Client: The target is the 16S rRNA methyltransferase RsmD from a Chloroflexota bacterium: MGTPRANARTPARIPRVRVIAGSAKGRTLDAPRDGATRPATDRIRESLFAILEPVLGDARVLDLFAGAGTLGIEALSRGAASVTFVERSAEALKALRKNIATTHFDDRAEVVSANVLGFLEQIAGSYDVVFCDPPFADTAMLEATLAHPRLAAALAPEAYVVARVLRKHQPRVPAGARVLRVKQIGEESLLFLRYDADGGGG

The starting binder is a nanobody, numbered sequentially along its chain: QVQLQESGGGLVQAGGSLRLSCVASGRGASISLVVWFRQAPGKERKFVAAINDRNTVYAESVKGRFTISRDNAKNTVHLQMNSLKPEDTAVYYCHSLSSKTGEQYWGKGTQVTVSS

In silico complex, binder last:
């Protein structure tokens, strides 16, 4: 049995996403079949990773709301040391695990099956880049994540926290976080946040 | 200078109900995000529920039993807790993000004790 193409009975709802650059450039990634997530377009991912390029080498990355892992896998392809993927959806986890295997990043990827706010209660380590890409309608989840005191405590010095949002639905950010950059792409925005040393409080 | 005050805690039998309130007061007491956390003795603080001006989110352990709501006229958020279990025993804290400044505020907490 050769490529997945021979057995691919992909419904029209599964978008094709490719790794854009780095060691896995050109690999095709599956999307979750339930359609609950909308993966970032190539244009959004190109813009995001152009901005992150100076900090991504050997970075410890946290991909909250990972979906099929398209952001975290791109980070690994471009030289991140590790990615922790957090996802709760069974369909998304299935696609995520397959995509990690297809790109051969198993030894630098940790997959956590959990709700993000539950994961943050037990978070350990220190992250250089954090992706926050929840479903656009769930603005309370995004705001609760950004304000979570354990998120702030798990950030390395000068870490980036990146939120992907609709342009019209900008999240409120805690006072310990500053928006360093906003990149607007169509109806979406990428917010690049930096938390100060005492950002999240207790 | 916003102040948050929780109320409504107490002792209740398993299966019972309590309604917690979080009232914001003081200059600039315009809240946008309110999060309830809880902390049992000797344990880490845990997320319970959150509400902003668009939607709500719940921890899995409380979905279907707890309902968060807001009363903007009174600058108050409520947590209705039904079907309480002994494992819900904790000090419950409200946490708020100011809509204007992004400043974060914590209440002093209210004790909830659920007996068998």
């Amino acid at each position: 049995m050769g490529t997945p193409r021979a057995n691919a009975r992909t419904p029209a709802r599964i978008p094709r996403v490719r790794v854009i650059a780095g060691s896995a450039k050109g690999r095709t990634l599956d999307a979750p079949r339930d359609g609950a997530t909308r993966p970032a377009t190539d244009r959004i991912r190109e813009s995001l990773f152009a901005i992150l390029e100076p900090v991504l080498g050997d970075a410890r990355v946290l991909d909250l709301f990972a979906g099929a892992g398209t952001l975290g896998i791109e980070a690994l392809s471009r030289g991140a040391a590790s990615v922790t993927f957090v996802e709760r959806s069974a369909e998304a986890l299935k696609a995520l695990r397959k995509n990690i295997a297809t790109t051969h990043f198993d030894d630098r990827a940790e997959v956590v099956s959990a709700n993000v706010l539950g994961f943050l209660e037990q978070i350990a380590g220190s992250y250089d880049v954090v992706f926050c890409d929840p479903p656009f309608a769930d603005t309370a989840m995004l705001e609760a994540t950004l304000a979570h005191p354990r998120l702030a405590a798990a950030l390395a010095p000068e870490a980036y926290v990146v939120a992907r949002v609709l342009r019209k639905h900008q999240p409120r950010v805690p006072a310990g976080a500053r928006v360093l950059r906003v990149k607007q792409i169509g109806e979406e925005s990428l917010l690049f946040l930096r938390y100060d040393a005492d950002g999240g409080g207790g | 200078q916003v102040q948050l005050q929780e109320s409504g805690g107490g002792l209740v039998q398993a299966g019972g109900s309590l309604r917690l309130s979080c009232v914001a007061s003081g200059r600039g007491a315009s809240i946008s995000l309110v999060v309830w956390f809880r902390q049992a003795p000797g344990k880490e603080r845990k997320f319970v529920a959150a509400i902003n001006d668009r939607n709500t989110v719940y921890a899995e352990s409380v979905k279907g039993r707890f309902t968060i709501s807001r009363d903007n006229a009174k600058n108050t958020v409520h947590l209705q807790m039904n079907s309480l279990k002994p494992e819900d025993t904790a000090v419950y804290y409200c946490h708020s993000l100011s809509s204007k400044t992004g400043e974060q505020y914590w209440g002093k907490g209210t004790q909830v004790t659920v007996s068998s």

Where does it sit?

Consultant: Its CDR2 lies against target residues Asp138 to Glu143, and CDR3 follows the target loop from Arg172 to Ala175. Its framework meets target Arg88, Leu117, Glu121 and Pro149. All structures and outcomes here are computed, not measured.

Client: Binder Asn55, in CDR2, hydrogen-bonds to target Asp138, Thr139 and the backbone of Thr139 and Ala140. If I introduce Asn55Ser, does binding go down?

Consultant: No, predicted binding goes up. Serine gives up Asp138 but keeps the other bonds, and binder Asn52 now rests against Thr139. The shorter side chain may let CDR2 settle closer. This becomes the parent sequence.

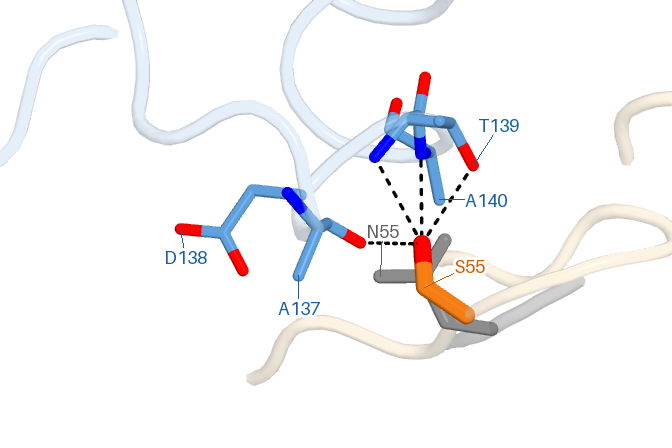
Asn55Ser beside target Ala137 to Ala140, with the old side chain gray, the new one orange and target residues blue. In every panel, a dashed line is a polar contact in that particular model; the text counts only contacts that most of the models share.

Client: Rank Ser55Ala, which removes the hydroxyl bonding to Thr139 and Ala140, against the parent sequence: which binds more strongly?

Consultant: The parent, by prediction. Alanine only grazes that stretch, suggesting that small size is not enough without hydrogen bonding.

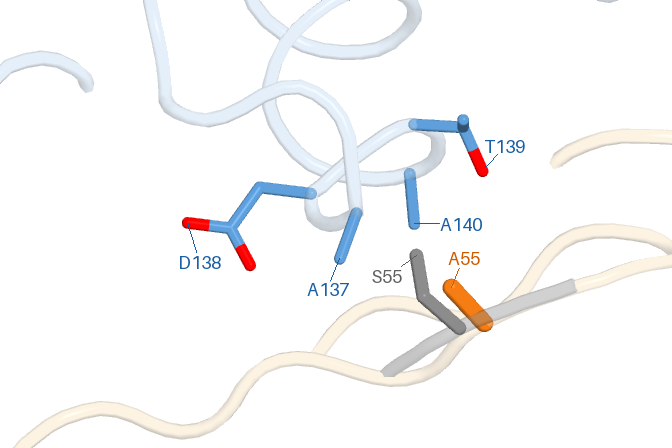
Ser55Ala beside target Ala137 to Ala140.

Client: Binder Arg54 lies against target Thr139 and bonds to His169, while Leu97, in CDR3, contacts Arg172 and Pro174. Is Arg54Lys with Leu97Val better, worse or the same?

Consultant: Much worse in the model. Lysine hardly reaches arginine's partners, and valine only brushes target Ala147. Both substitutions probably sacrifice reach, though their effects cannot be separated.

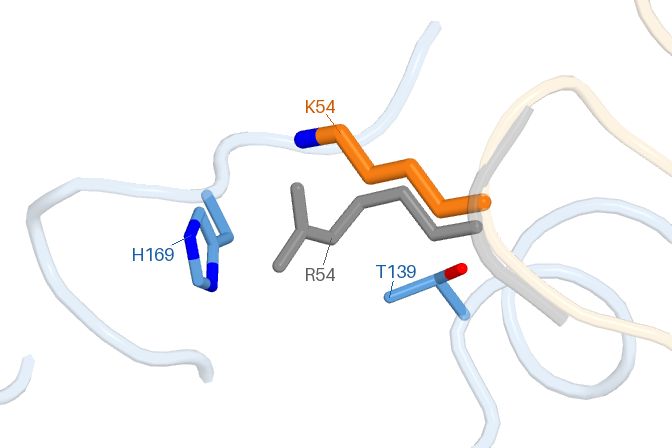
Arg54Lys with target Thr139 and His169.

Client: Binder Ala50, in CDR2, lightly touches target Ala140 and Ala144. If Ala50Ser were the only difference, would binding remain the same?

Consultant: No, it is expected to fall sharply, and no reliable pose emerges. A hydroxyl may be poorly accommodated against these nonpolar alanines.

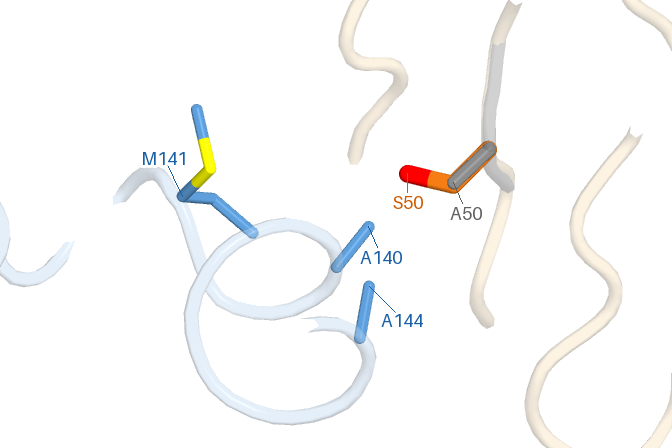
Ala50Ser overlaid on the parent's pose, near target Ala140, Met141 and Ala144.

Client: Binder Gly102, in CDR3, shares a backbone hydrogen bond with target Ala175. If I introduce Gly102Met plus Leu97Arg, replacing the leucine against Arg172 and Pro174, does binding go down?

Consultant: Yes, predicted binding drops steeply, and the binder's placement becomes uncertain. Arginine puts charge at a hydrophobic contact and methionine adds bulk; either could be responsible.

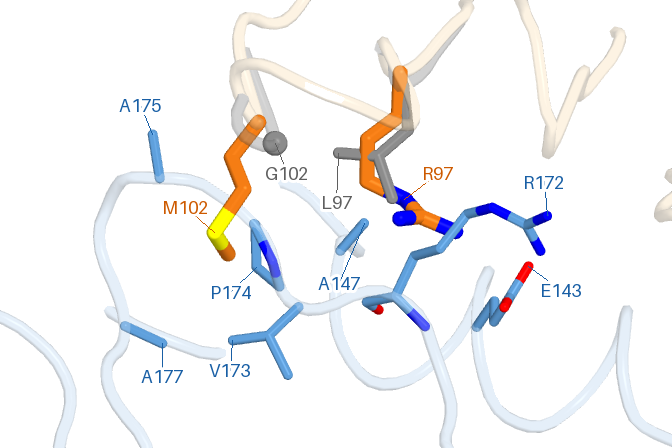
Leu97Arg and Gly102Met overlaid on the parent's pose, near target Glu143, Ala147 and Arg172 to Ala175.

Client: Rank Ser55Gln with Leu97Asp against the parent, where the serine bonds to Thr139 and Ala140 and the leucine contacts Arg172 and Pro174.

Consultant: The parent is predicted to bind far more strongly, and the variant has no dependable pose. Glutamine may be too long, or aspartate too polar beside the proline.

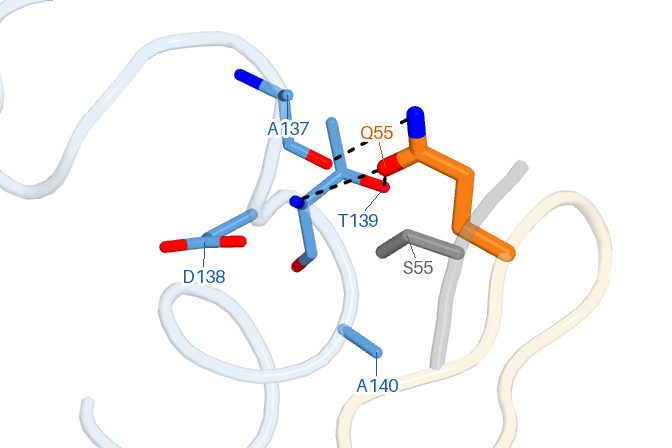
Ser55Gln beside target Ala137 to Ala140.

Client: Binder Ile51 just grazes target Ala140, and Thr101 just grazes Ala175. Is Ile51Leu with Thr101Ile better, worse or the same?

Consultant: Much worse, as computed. Leu51 still grazes Ala140, Ile101 makes no lasting contact, and binder Trp106 loses target Pro149. These modest shifts do not explain so large a drop.

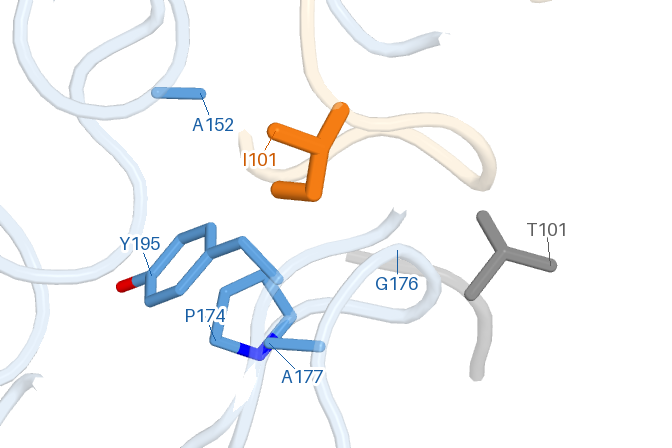
Thr101Ile with the parent overlaid on the variant's pose, near target Pro174, Gly176 and Ala177.

Client: Ala50 sits by Ala140 and Ala144, and Arg54 holds Thr139 and His169. If Ala50Leu and Arg54Ala were the only differences, would binding remain the same?

Consultant: No, the prediction is a large decrease, with no trustworthy pose. Leucine may crowd the target's alanines, while the shortened residue 54 presumably cannot reach His169.

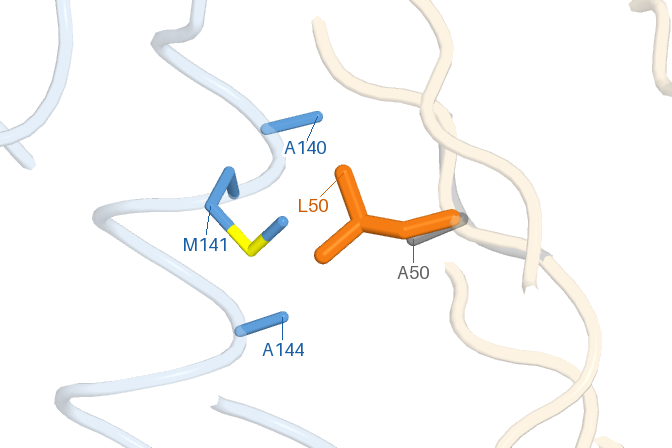
Ala50Leu overlaid on the parent's pose, near target Ala140, Met141 and Ala144.

Client: Gly102 offers only its backbone bond to Ala175. If I introduce Gly102Ser, does binding go down?

Consultant: Yes, it drops in the model. Serine keeps that bond, adds one to the backbone of target Val173 and contacts Pro174, while binder Arg54 loses its bond to His169. The cause is unclear, but added local contacts do not guarantee improvement.

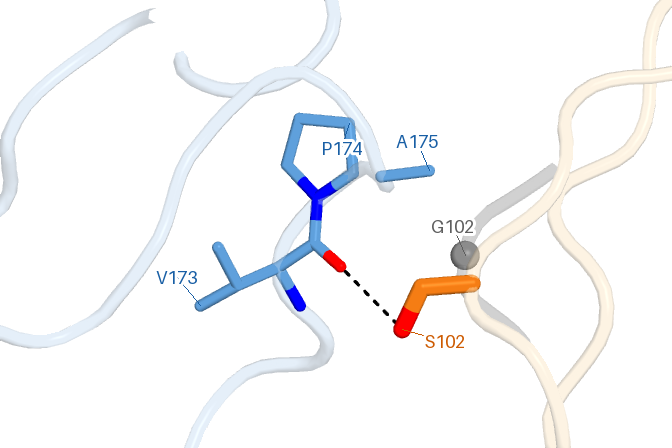
Gly102Ser beside target Val173, Pro174 and Ala175.

Client: Binder Ser99, in CDR3, only brushes target Arg172. Rank Ser99Arg with Gly102Asn, again replacing the glycine bonded to Ala175, against the parent.

Consultant: The variant appears stronger in the prediction and becomes the parent. Arg99 lies along Arg172 and makes a backbone hydrogen bond with it, despite their like charges. Asn102 bonds to Arg172 and the Val173 backbone, contacts Pro174 and keeps the Ala175 bond. Together they seem to outweigh losses that include binder Asp53's salt bridge to Arg172.

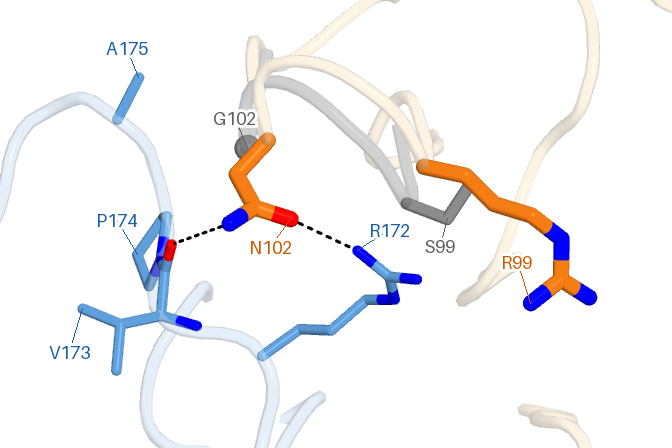
Ser99Arg and Gly102Asn beside target Arg172 to Ala175.

Client: Binder Asn52 hydrogen-bonds to target Thr139 and Glu143, and Arg99 now flanks Arg172. Is Asn52Asp with Arg99Glu better, worse or the same?

Consultant: Worse, by prediction, and the pose changes. Asp52 bonds to target Asn115 instead, and Glu99 merely grazes Arg88, forming no salt bridge with Arg172. Aspartate lacks asparagine's donor group and may be repelled by Glu143, though both substitutions could contribute.

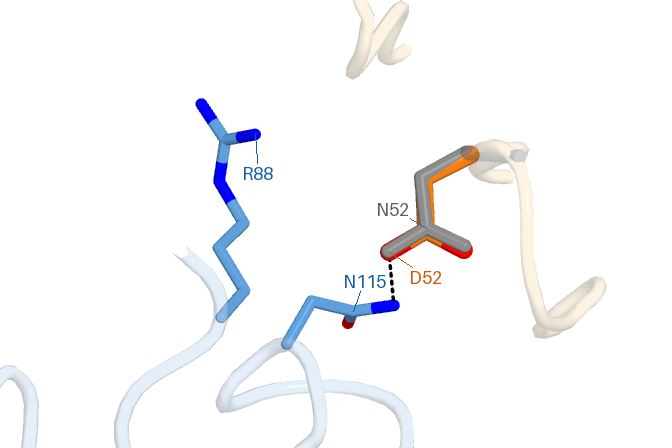
Asn52Asp with the parent overlaid on the variant's pose, near target Arg88 and Asn115.

Client: Binder Ser98, in CDR3, makes only slight contact with Arg172. If Ser98Ile were the only difference, would binding remain the same?

Consultant: No, it is predicted to increase, so this becomes the parent. Isoleucine has no persistent target contact, although binder Phe37 now meets Pro149. It might steady CDR3, but the contacts do not establish why it helps.

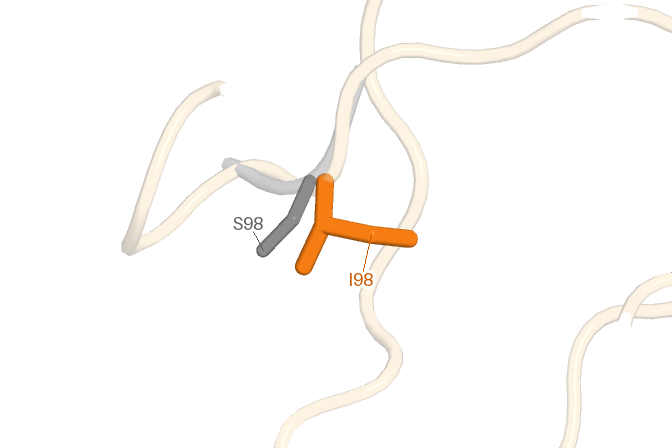
Ser98Ile, with no target residue near enough to draw.

Client: Arg54 contacts Thr139 and His169, and Arg99 contacts Arg172. If I introduce Arg54Glu and Arg99Tyr, does binding go down?

Consultant: Yes, modelled binding drops. Glu54 bonds to Thr139 but loses His169, Tyr99 scarcely meets Arg172, and binder Asn102 loses its bond to Arg172. Weakened contact in either region could account for it.

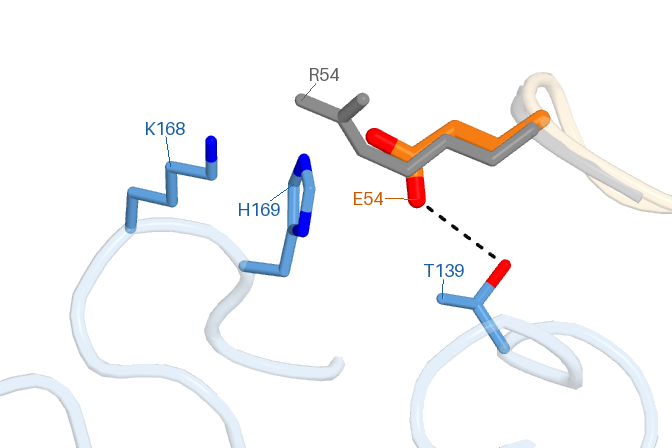
Arg54Glu with target Thr139, Lys168 and His169.

Client: Rank Arg99Val, which removes the positive charge lying against Arg172, against the parent.

Consultant: The parent is expected to bind more strongly. Valine keeps both the backbone bond and contact with Arg172, so arginine itself seems to contribute, perhaps through a longer surface that offsets the repulsion.

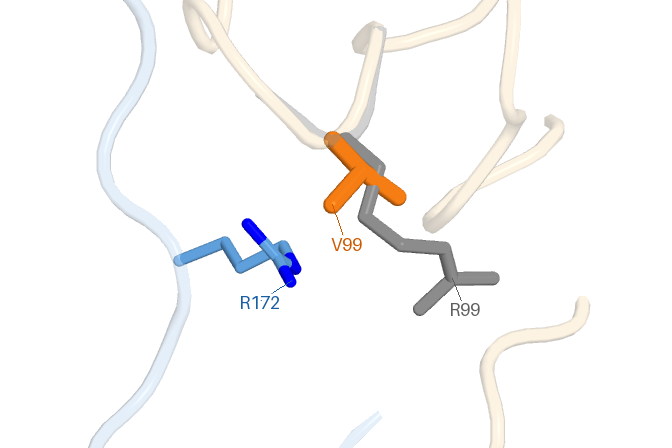
Arg99Val beside target Arg172.

Client: Binder Leu33, in CDR1, rests on target Glu143, and Asn102 engages Arg172 through Ala175. Is Leu33Ile with Asn102Thr better, worse or the same?

Consultant: Much worse in the prediction, with no convincing pose. Both new side chains branch close to the backbone and may fit poorly, and threonine may not reproduce asparagine's bonds.

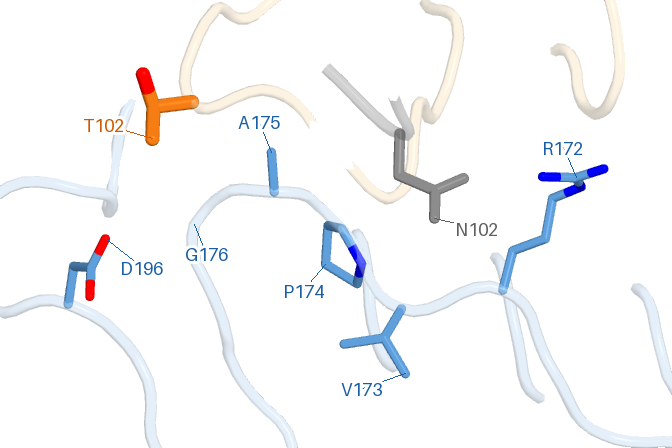
Asn102Thr overlaid on the parent's pose, near target Arg172 to Gly176.

Client: Which design comes out best overall?

Consultant: The one carrying Asn55Ser, Ser98Ile, Ser99Arg and Gly102Asn, predicted to bind far better than the start, with a confidently modelled interface: QVQLQESGGGLVQAGGSLRLSCVASGRGASISLVVWFRQAPGKERKFVAAINDRSTVYAESVKGRFTISRDNAKNTVHLQMNSLKPEDTAVYYCHSLIRKTNEQYWGKGTQVTVSS

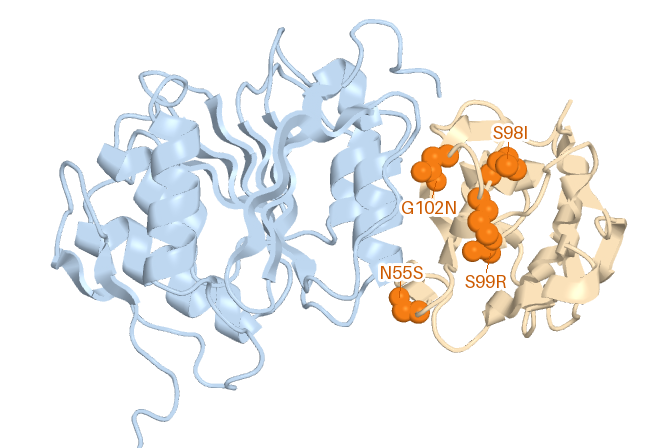
The final complex, with the target pale blue, the binder pale orange and side chains differing from the start as orange spheres.

Client: What does this target want from a binder?

Consultant: Around target Thr139 to Glu143, the predictions favor a small hydrogen-bonding serine at binder position 55 and alanine at 50. The best design also keeps neutral Asn52 there, with Arg54 reaching His169.

Along target Arg172 to Ala175, they favor long Arg99 paired with the amide of Asn102, alongside Ile98, whose role seems indirect. Leu97 supplies hydrophobic contact with Pro174. In the framework, Phe47 on target Leu117, Phe37 and Trp106 on Pro149, and Glu60's salt bridge to Arg88 complete the site, though none is varied here.

The predictions argue against alanine at 55, serine at 50, valine at 99 and serine alone in place of Gly102. Acids at 52 or 54, and shorter or charged residues at 97, also look unfavorable, but that evidence comes only from paired substitutions.